# Reading a nanobody interface on a DUF4160 protein

The surface in question belongs to a DUF4160 domain-containing protein from Gemmatimonadota. It is part helix and part loop, with small and hydrophobic side chains lying among polar and charged ones. The binder is a nanobody, a single antibody domain whose framework carries three variable loops, CDR1, CDR2 and CDR3.

Target sequence: MAVWKQIIAGCEVKIHNVDHRPPHCHAVVVGRDLRIDLRTLEVLNPPPKQLPPPLLRGLAECQAELLGAWDRVKVVPSGSSPGVW

Starting nanobody: EVQLVESGGGLVQPGGSLRLSCAASGRTSGLFNAGWFRQAPGQEREFVALIIWTSGVTDYSDSAKGRFTISRDNAKNTVYLQMNSLKPEDTGVYFCAALILDGLPGYYWGQGTQVTVSS

Folding the sequences together gives this model.
Amino acid sequence: MAVWKQIIAGCEVKIHNVDHRPPHCHAVVVGRDLRIDLRTLEVLNPPPKQLPPPLLRGLAECQAELLGAWDRVKVVPSGSSPGVW
Amino acid sequence: EVQLVESGGGLVQPGGSLRLSCAASGRTSGLFNAGWFRQAPGQEREFVALIIWTSGVTDYSDSAKGRFTISRDNAKNTVYLQMNSLKPEDTGVYFCAALILDGLPGYYWGQGTQVTVSS
């Protein structure tokens, strides 16, 4: 399930409705599922950190919308804090 | 191609304030966003604040919300971080970062400025 989903530079990009910090989206690029930091637009995993330039430009152009969509995500702890509720 | 120069760091007592500046020079026409990150000794660099240059939309880490304010001056290609109610855990090297989308696209980083909060 996703709070946000679009095709950008030929890649499906989505933000999951339940996920953990940092704010990120998922994109499938040539069969690889990338986790992309919404604040830096760098790949969190898998390496390499750099996005293909067309995807980087497309994400940057809607970055405000992506950050806004992250506010609708149910954020869960990444295994360190039971106090999220 | 793009150079980022931070200033404004220093020693301050708990509860005090500092204002950091980051001036961008060189090929700045593709400047898309700018932000601040910090790194304490023995820790990974962490996000503090971000501003999207074109829209002015801001985002903050949980630790920065309510205490820090990021802003920009378009004419000077300068981003600022106003830090209020400083705590010892805010101590670290503060780095400016900017995303450039034209020419050689990517994130560019400054040299860092030291912020020390201690009694």
């Amino acid at each position: 399930m996703a709070v946000w989903k679009q095709i950008i530079a030929g890649c499906e990009v989505k933000i999951h409705n339940v996920d953990h910090r940092p704010p990120h989206c998922h994109a499938v690029v040539v069969g690889r599922d990338l986790r992309i930091d919404l604040r830096t637009l760098e790949v969190l995993n898998p390496p390499p950190k750099q996005l293909p330039p067309p995807l980087l430009r497309g994400l940057a152009e809607c970055q405000a919308e992506l950050l806004g969509a992250w506010d609708r995500v149910k954020v869960v702890p990444s295994g360190s804090s039971p106090g999220v509720w | 191609e793009v150079q980022l120069v931070e200033s404004g760091g220093g020693l301050v007592q708990p509860g005090g304030s500092l204002r950091l500046s980051c001036a961008a020079s060189g090929r700045t026409s593709g400047l898309f966003n700018a932000g601040w990150f910090r790194q304490a000794p023995g820790q990974e660099r962490e996000f503090v604040a971000l501003i999207i240059w074109t829209s002015g939309v801001t985002d903050y880490s949980d630790s920065a919300k309510g205490r820090f304010t990021i802003s920009r001056d378009n004419a000077k290609n300068t981003v600022y971080l106003q830090m209020n109610s400083l705590k010892p855990e805010d101590t670290g090297v503060y780095f400016c970062a900017a995303l450039i989308l034209d020419g050689l696209p990517g994130y560019y980083w400054g040299q860092g400025t030291q912020v020390t909060v201690s009694s």

Every structure and every shift in binding described here comes from computation, and none has been checked by experiment. Residues are numbered sequentially along each chain, not by an antibody numbering scheme. At each step a script makes one or more substitutions in the parent, the best design so far, and the variant is compared with that parent.

## The CDR2 and CDR3 loops

Step 1 makes D59L in CDR2, and its predicted affinity comes out behind the parent's. Neither the starting design nor this variant can be placed reliably on the target, so there are no contacts to compare. The substitution trades a negative charge for a hydrophobic side chain of similar size, but we cannot yet say what that charge faces.

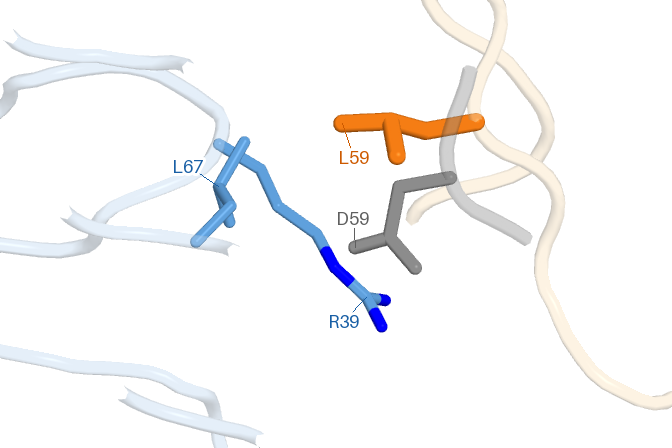
D59L beside target Arg39 and Leu67, with the old side chain gray, the new one orange and the target's residues blue. In every panel, a dashed line is a polar contact in that particular model; some don't hold up in repeat predictions, and the text doesn't count them.

Step 2 makes L101V in CDR3, and the interface is predicted to become weaker. Valine is still hydrophobic, but it is shorter than leucine and branches closer to the backbone. Lost reach could matter, although the binder's placement is too uncertain to show it.

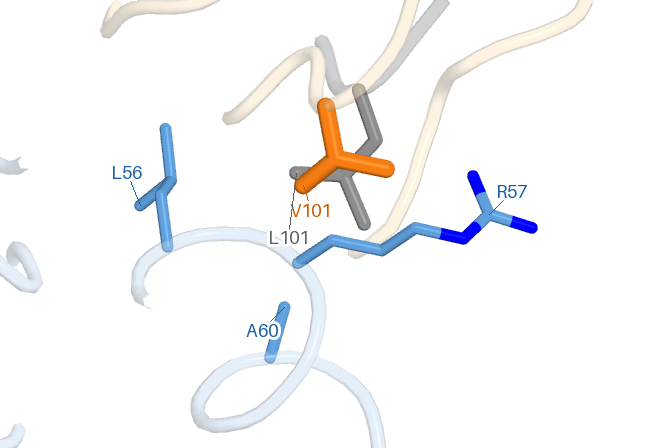
L101V with target Leu56, Arg57 and Ala60.

For step 3, L50R/L101F, the computed binding call is a loss. One leucine gives way to a long, positively charged side chain and the other to an aromatic ring. With two substitutions and no dependable model of the complex, we cannot assign the loss to either.

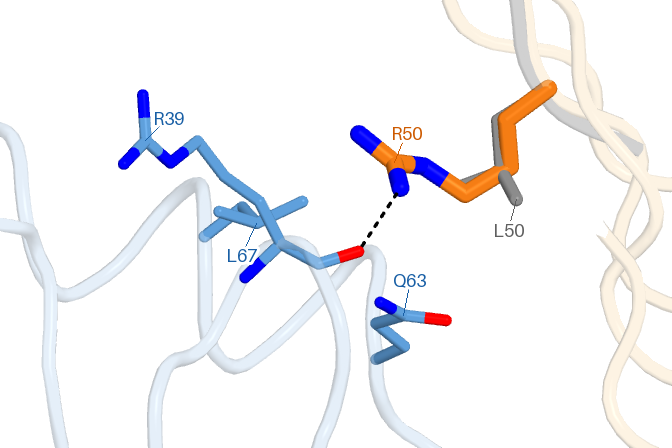
L50R with target Arg39, Gln63 and Leu67, the old binder laid onto the new pose.

Step 4 tries I52L/L101S, whose modelled affinity trails the parent's. The CDR2 substitution only moves a branch point, while the CDR3 substitution replaces a hydrophobic side chain with a small polar one. Again no trustworthy contacts emerge.

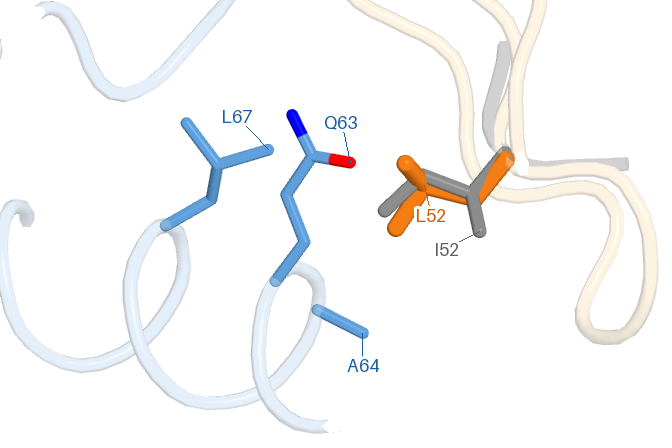
I52L with target Gln63, Ala64 and Leu67.

Under I52L alone, step 5, the interface is expected to weaken. This substitution is therefore unfavorable even without L101S. Leucine and isoleucine have the same atoms, which hints that shape matters at binder position 52, though the docking remains unresolved.

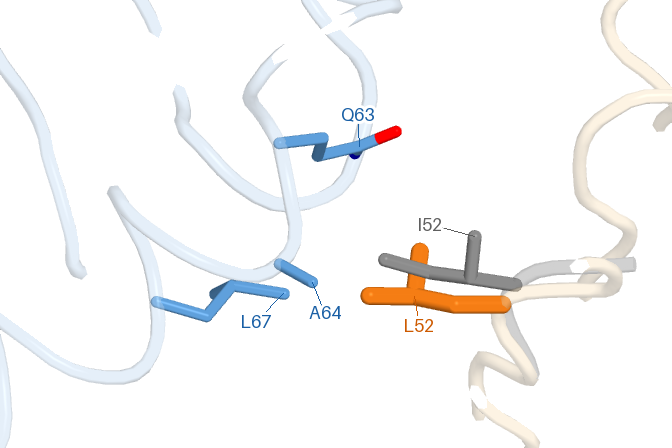
The single substitution I52L, shown with target Gln63, Ala64 and Leu67.

The prediction for step 6, I52A/P105V, is a loss in binding. Alanine removes most of the side chain at position 52, and valine frees a piece of CDR3 backbone that proline restrains. Either could be costly, and there is no settled pose to help us choose.

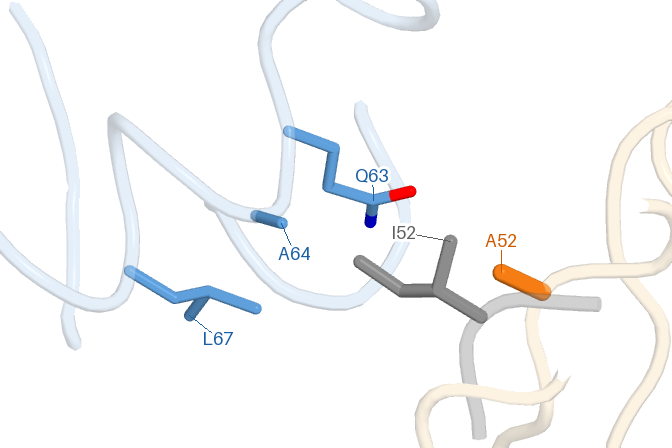
I52A with target Gln63, Ala64 and Leu67.

Step 7 makes I52T, and its computed affinity falls behind the parent's. Threonine keeps isoleucine's branching near the backbone but is smaller and more polar, so that branching alone seems insufficient. The complex is still ill defined, and the starting design remains the parent.

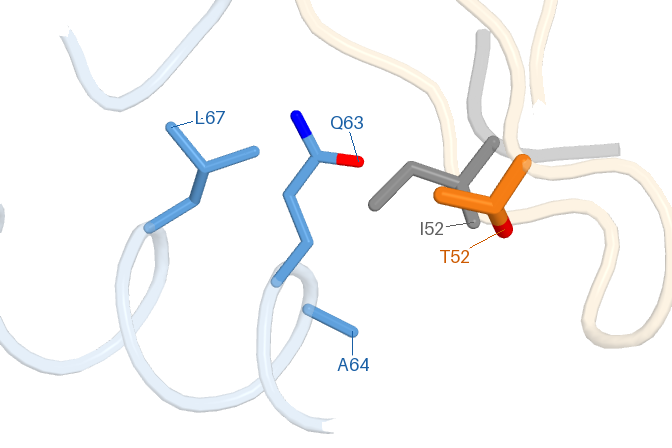
I52T with target Gln63, Ala64 and Leu67.

Under step 8, W53L/D102S, the predicted interface becomes stronger, and the variant becomes the parent. The nanobody now takes up a well-defined position on the target, yet neither its Leu53 nor its Ser102 makes a consistent contact there. Removing a bulky ring from CDR2 or a charge from CDR3 may let neighboring residues settle into place. That is an inference, and the two substitutions are not tested separately.

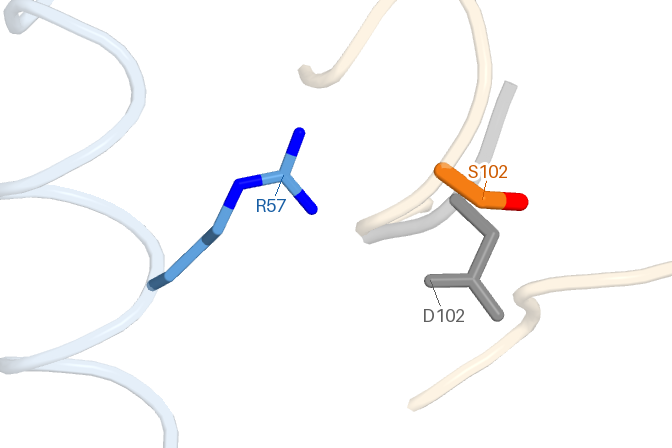
D102S with target Arg57.

## The helical face and the Arg39 loop

For step 9, F32H in CDR1, the modelled binding call is a gain. The binder's Phe32 simply rests against target Ala60. His32 keeps that packing and adds two hydrogen bonds, one to the backbone of Ala60 and one to target Gln63. Histidine offers a flat ring with polar nitrogens, which plausibly suits a patch where a methyl group lies next to hydrogen-bonding partners. F32H is carried forward.

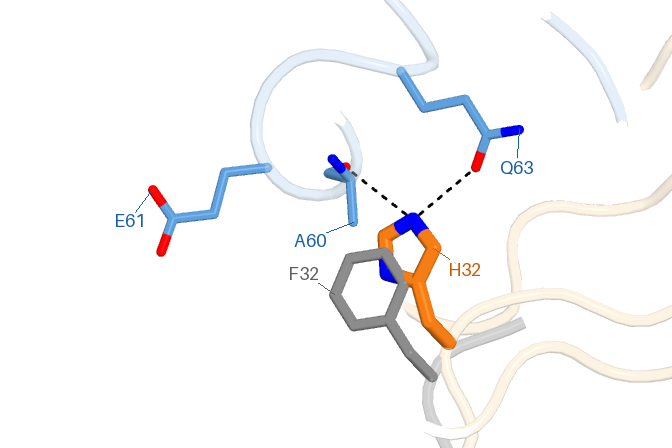
F32H with target Ala60, Glu61 and Gln63.

Step 10 makes L50R/G106L, and its predicted affinity comes out far behind the parent's. In the parent, binder Leu50 lies against target Arg39, while binder Gly106 just grazes target Leu56. The variant loses its defined pose. An arginine at position 50 would put one positive charge beside another, and a leucine at 106 could crowd the target or distort CDR3. Both variants containing L50R fare poorly, but each carries a second substitution, so repulsion is only a candidate explanation.

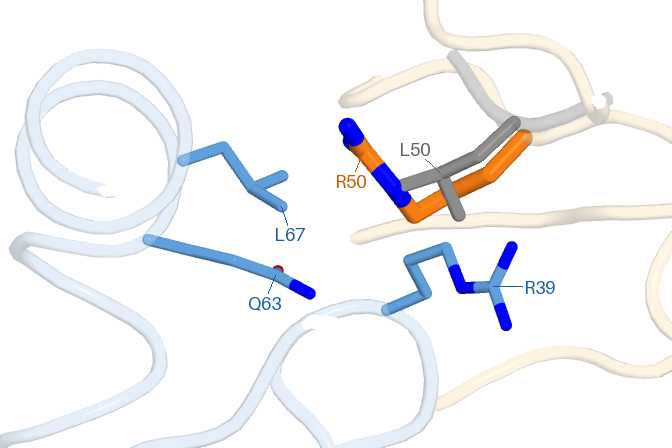
L50R with target Arg39, Gln63 and Leu67.

Under H32Y, step 11, the interface is predicted to become much weaker. Binder His32 has its packing on target Ala60 and its hydrogen bonds to Ala60 and Gln63, whereas the Tyr32 variant cannot be docked with any assurance. Tyrosine can also form hydrogen bonds, but its hydroxyl sits at the far end of a larger ring. Since phenylalanine allows a defined pose, the likely trouble is that extra length.

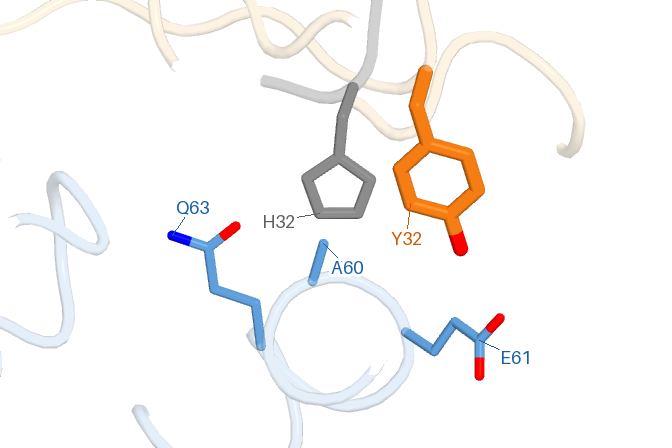
H32Y with target Ala60, Glu61 and Gln63.

The computed call for step 12, D59F/L101Y, is a large loss in binding. The parent's Asp59 forms a salt bridge with target Arg39 and packs against target Leu67. Its Leu101 presses on target Ala60 and makes a backbone hydrogen bond to target Arg57. With both replaced by aromatics, no reliable pose survives. Phenylalanine cannot form the salt bridge, and tyrosine may be too large for leucine's place. We cannot divide the blame, although steps 1 and 2 also favor the original residues.

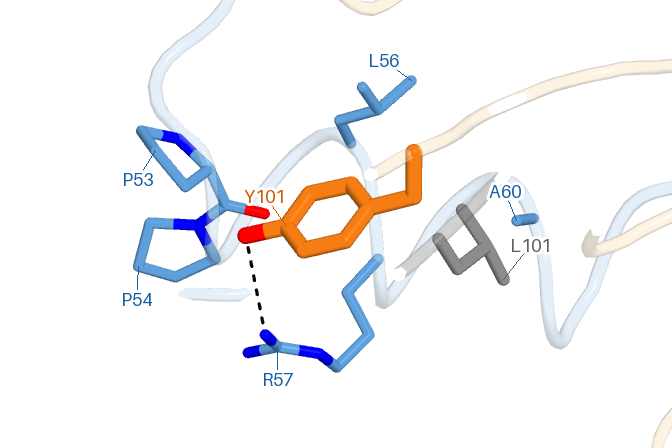
L101Y with target Pro53, Pro54, Leu56, Arg57 and Ala60.

## Around Thr40, Arg57 and Ala64

Step 13 makes N33S/Y107W, and its expected affinity comes out ahead of the parent's. In CDR3, Tyr107 packs against target Thr40. Trp107 keeps that contact, extends to target Glu42 and forms a hydrogen bond to the backbone of Thr40. In CDR1, Asn33 has a hydrogen bond to target Gln63, which the shorter Ser33 only brushes. Tryptophan's broad ring and NH donor are a reasonable source of the gain, but no variant isolates them. Both substitutions pass into the new parent.

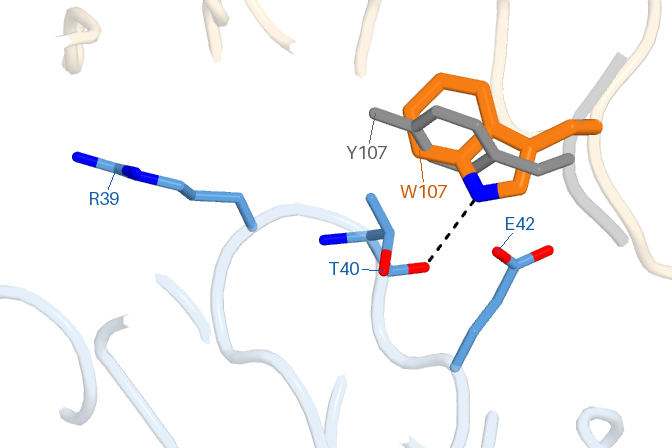
Y107W with target Arg39, Thr40 and Glu42.

Under G103E, step 14, the modelled interface becomes neither stronger nor weaker. Binder Gly103 has a glancing contact with target Arg57, and Glu103 finds no lasting partner, so the salt bridge one might expect does not appear. Nearby, binder Ser102 gains a backbone hydrogen bond to Arg57 and binder Pro105 packs on target Leu56, while binder Leu101 loses its packing on target Ala60. These shifts may cancel, and the parent is kept.

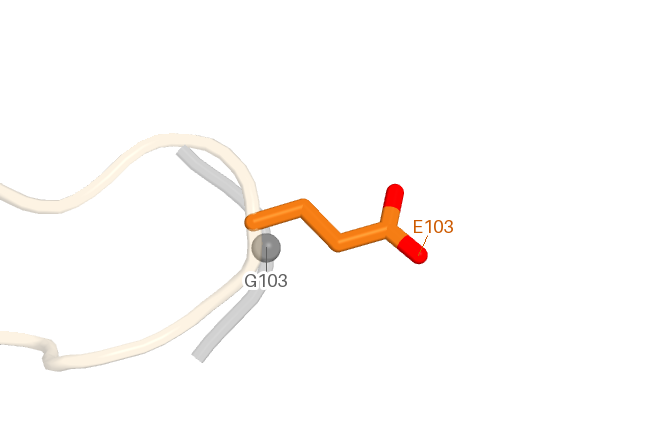
G103E, with no target residue close enough to be drawn.

For step 15, I52F/S55D, the predicted binding call is a heavy loss. Binder Ile52 sits against target Gln63 and Ala64, and binder Ser55 lightly meets Ala64. The variant has no dependable pose. A phenyl ring may not fit against the helix, and aspartate would bring a charge close to a nonpolar methyl group. Either could be responsible, though the earlier results with leucine and threonine also suggest that position 52 is selective.

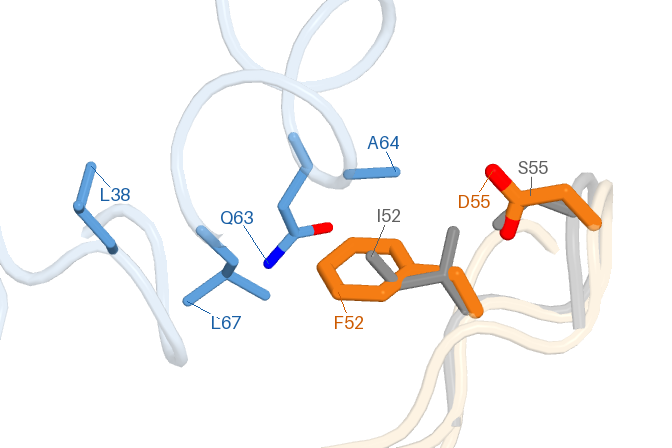
I52F/S55D with target Leu38, Gln63, Ala64 and Leu67, the variant laid onto the earlier design's pose.

Step 16 makes L101S alone, and its computed affinity falls far behind the parent's. Binder Leu101 packs on target Ala60 and has a backbone hydrogen bond to target Arg57, while Ser101 makes only marginal contact with either. Serine has the same backbone groups, so leucine's side chain probably helps hold the loop where that bond can form. Together with the result for valine, this suggests a need for a hydrophobic side chain with enough reach.

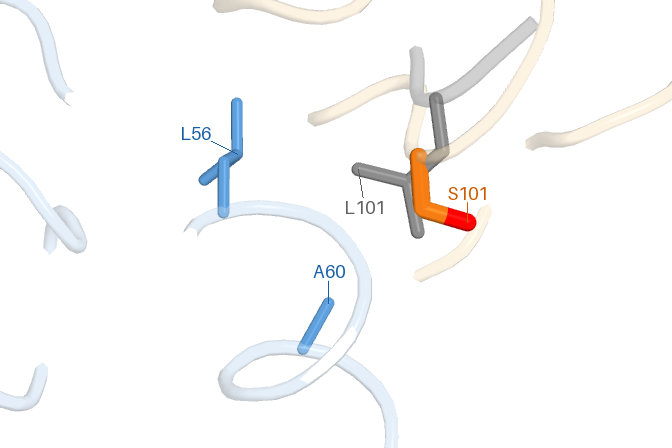
L101S with target Leu56 and Ala60.

Under G103L, step 17, the predicted strength of the interface stays about the same. Binder Leu103 skims target Arg57 just as glycine does. Binder Ser102 again gains a backbone hydrogen bond to Arg57, and binder Pro105 again packs on target Leu56, with no clear net benefit. Since both glutamate and leucine are tolerated, position 103 probably lies at the rim of the interface. The parent keeps its glycine.

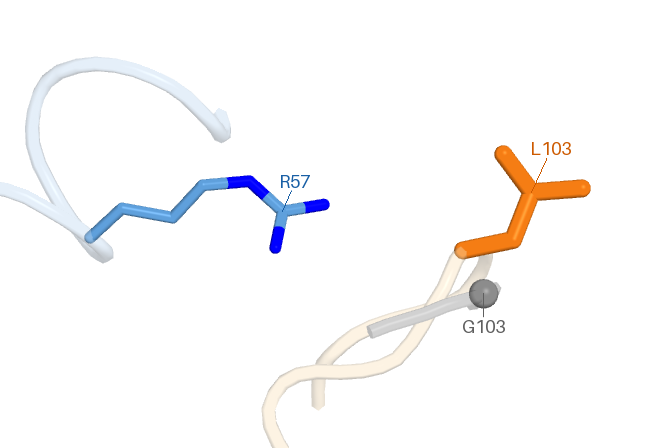
G103L with target Arg57.

The modelled binding call for step 18, T54S in CDR2, is a gain. Neither Thr54 nor Ser54 stays in contact with the target, so the contacts do not explain the result. Dropping a methyl group might ease the loop's conformation, but that is conjecture. T54S is kept.

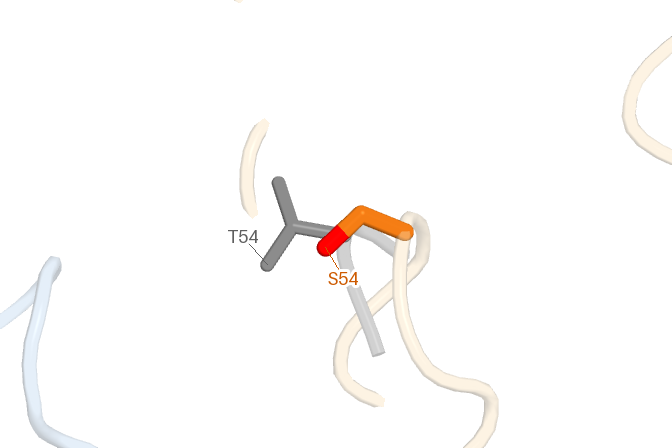
T54S, with no target residue close enough to be drawn.

## The whole interface

The best design overall is the step 18 variant, which carries F32H/N33S/W53L/T54S/D102S/Y107W. It is predicted to bind far better than the starting nanobody, and its modelled interface is well defined.

Final nanobody: EVQLVESGGGLVQPGGSLRLSCAASGRTSGLHSAGWFRQAPGQEREFVALIILSSGVTDYSDSAKGRFTISRDNAKNTVYLQMNSLKPEDTGVYFCAALILSGLPGWYWGQGTQVTVSS

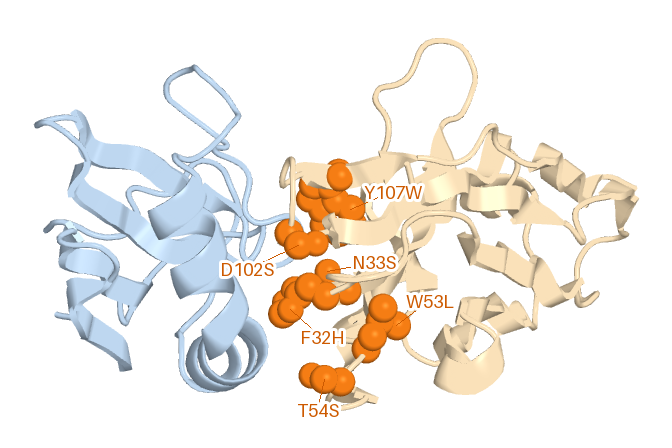
The whole final complex, with the target pale blue, the binder pale orange and the side chains that differ from the start as orange spheres.

On the target's helical face, the predictions favor a compact polar ring at binder position 32, where histidine packs on Ala60 and hydrogen-bonds to its backbone and to Gln63. Around it they favor medium-sized aliphatic side chains. In the final model, binder Leu101 covers target Leu56 and Ala60, Ile52 covers target Gln63 and Ala64, and Val57, which is never varied, also meets Ala64.

On the target's loops, the predictions favor an acid at binder position 59 to pair with Arg39, with leucine at 50 packing against that same arginine. Tryptophan at 107, introduced together with Ser33, supplies a broad ring and a hydrogen bond at the target's Thr40 and Glu42 patch. The binder's framework also contributes, though these positions are untested: Phe47 packs on target Arg39, Tyr60 makes a backbone hydrogen bond to it, Phe37 packs on target Thr40, and Asp62 forms a salt bridge with target Arg21.

The predictions argue against tyrosine at binder position 32, a smaller side chain at 101, replacing Ile52 even with a close relative, and removing the charge at 59. Less certainly, because they come only in pairs of substitutions, they disfavor arginine at 50 and aromatic rings at 52, 59 and 101. Position 103 appears permissive. Away from direct contact, the favored designs carry smaller side chains at 53, 54 and 102, for reasons the modelled contacts leave open.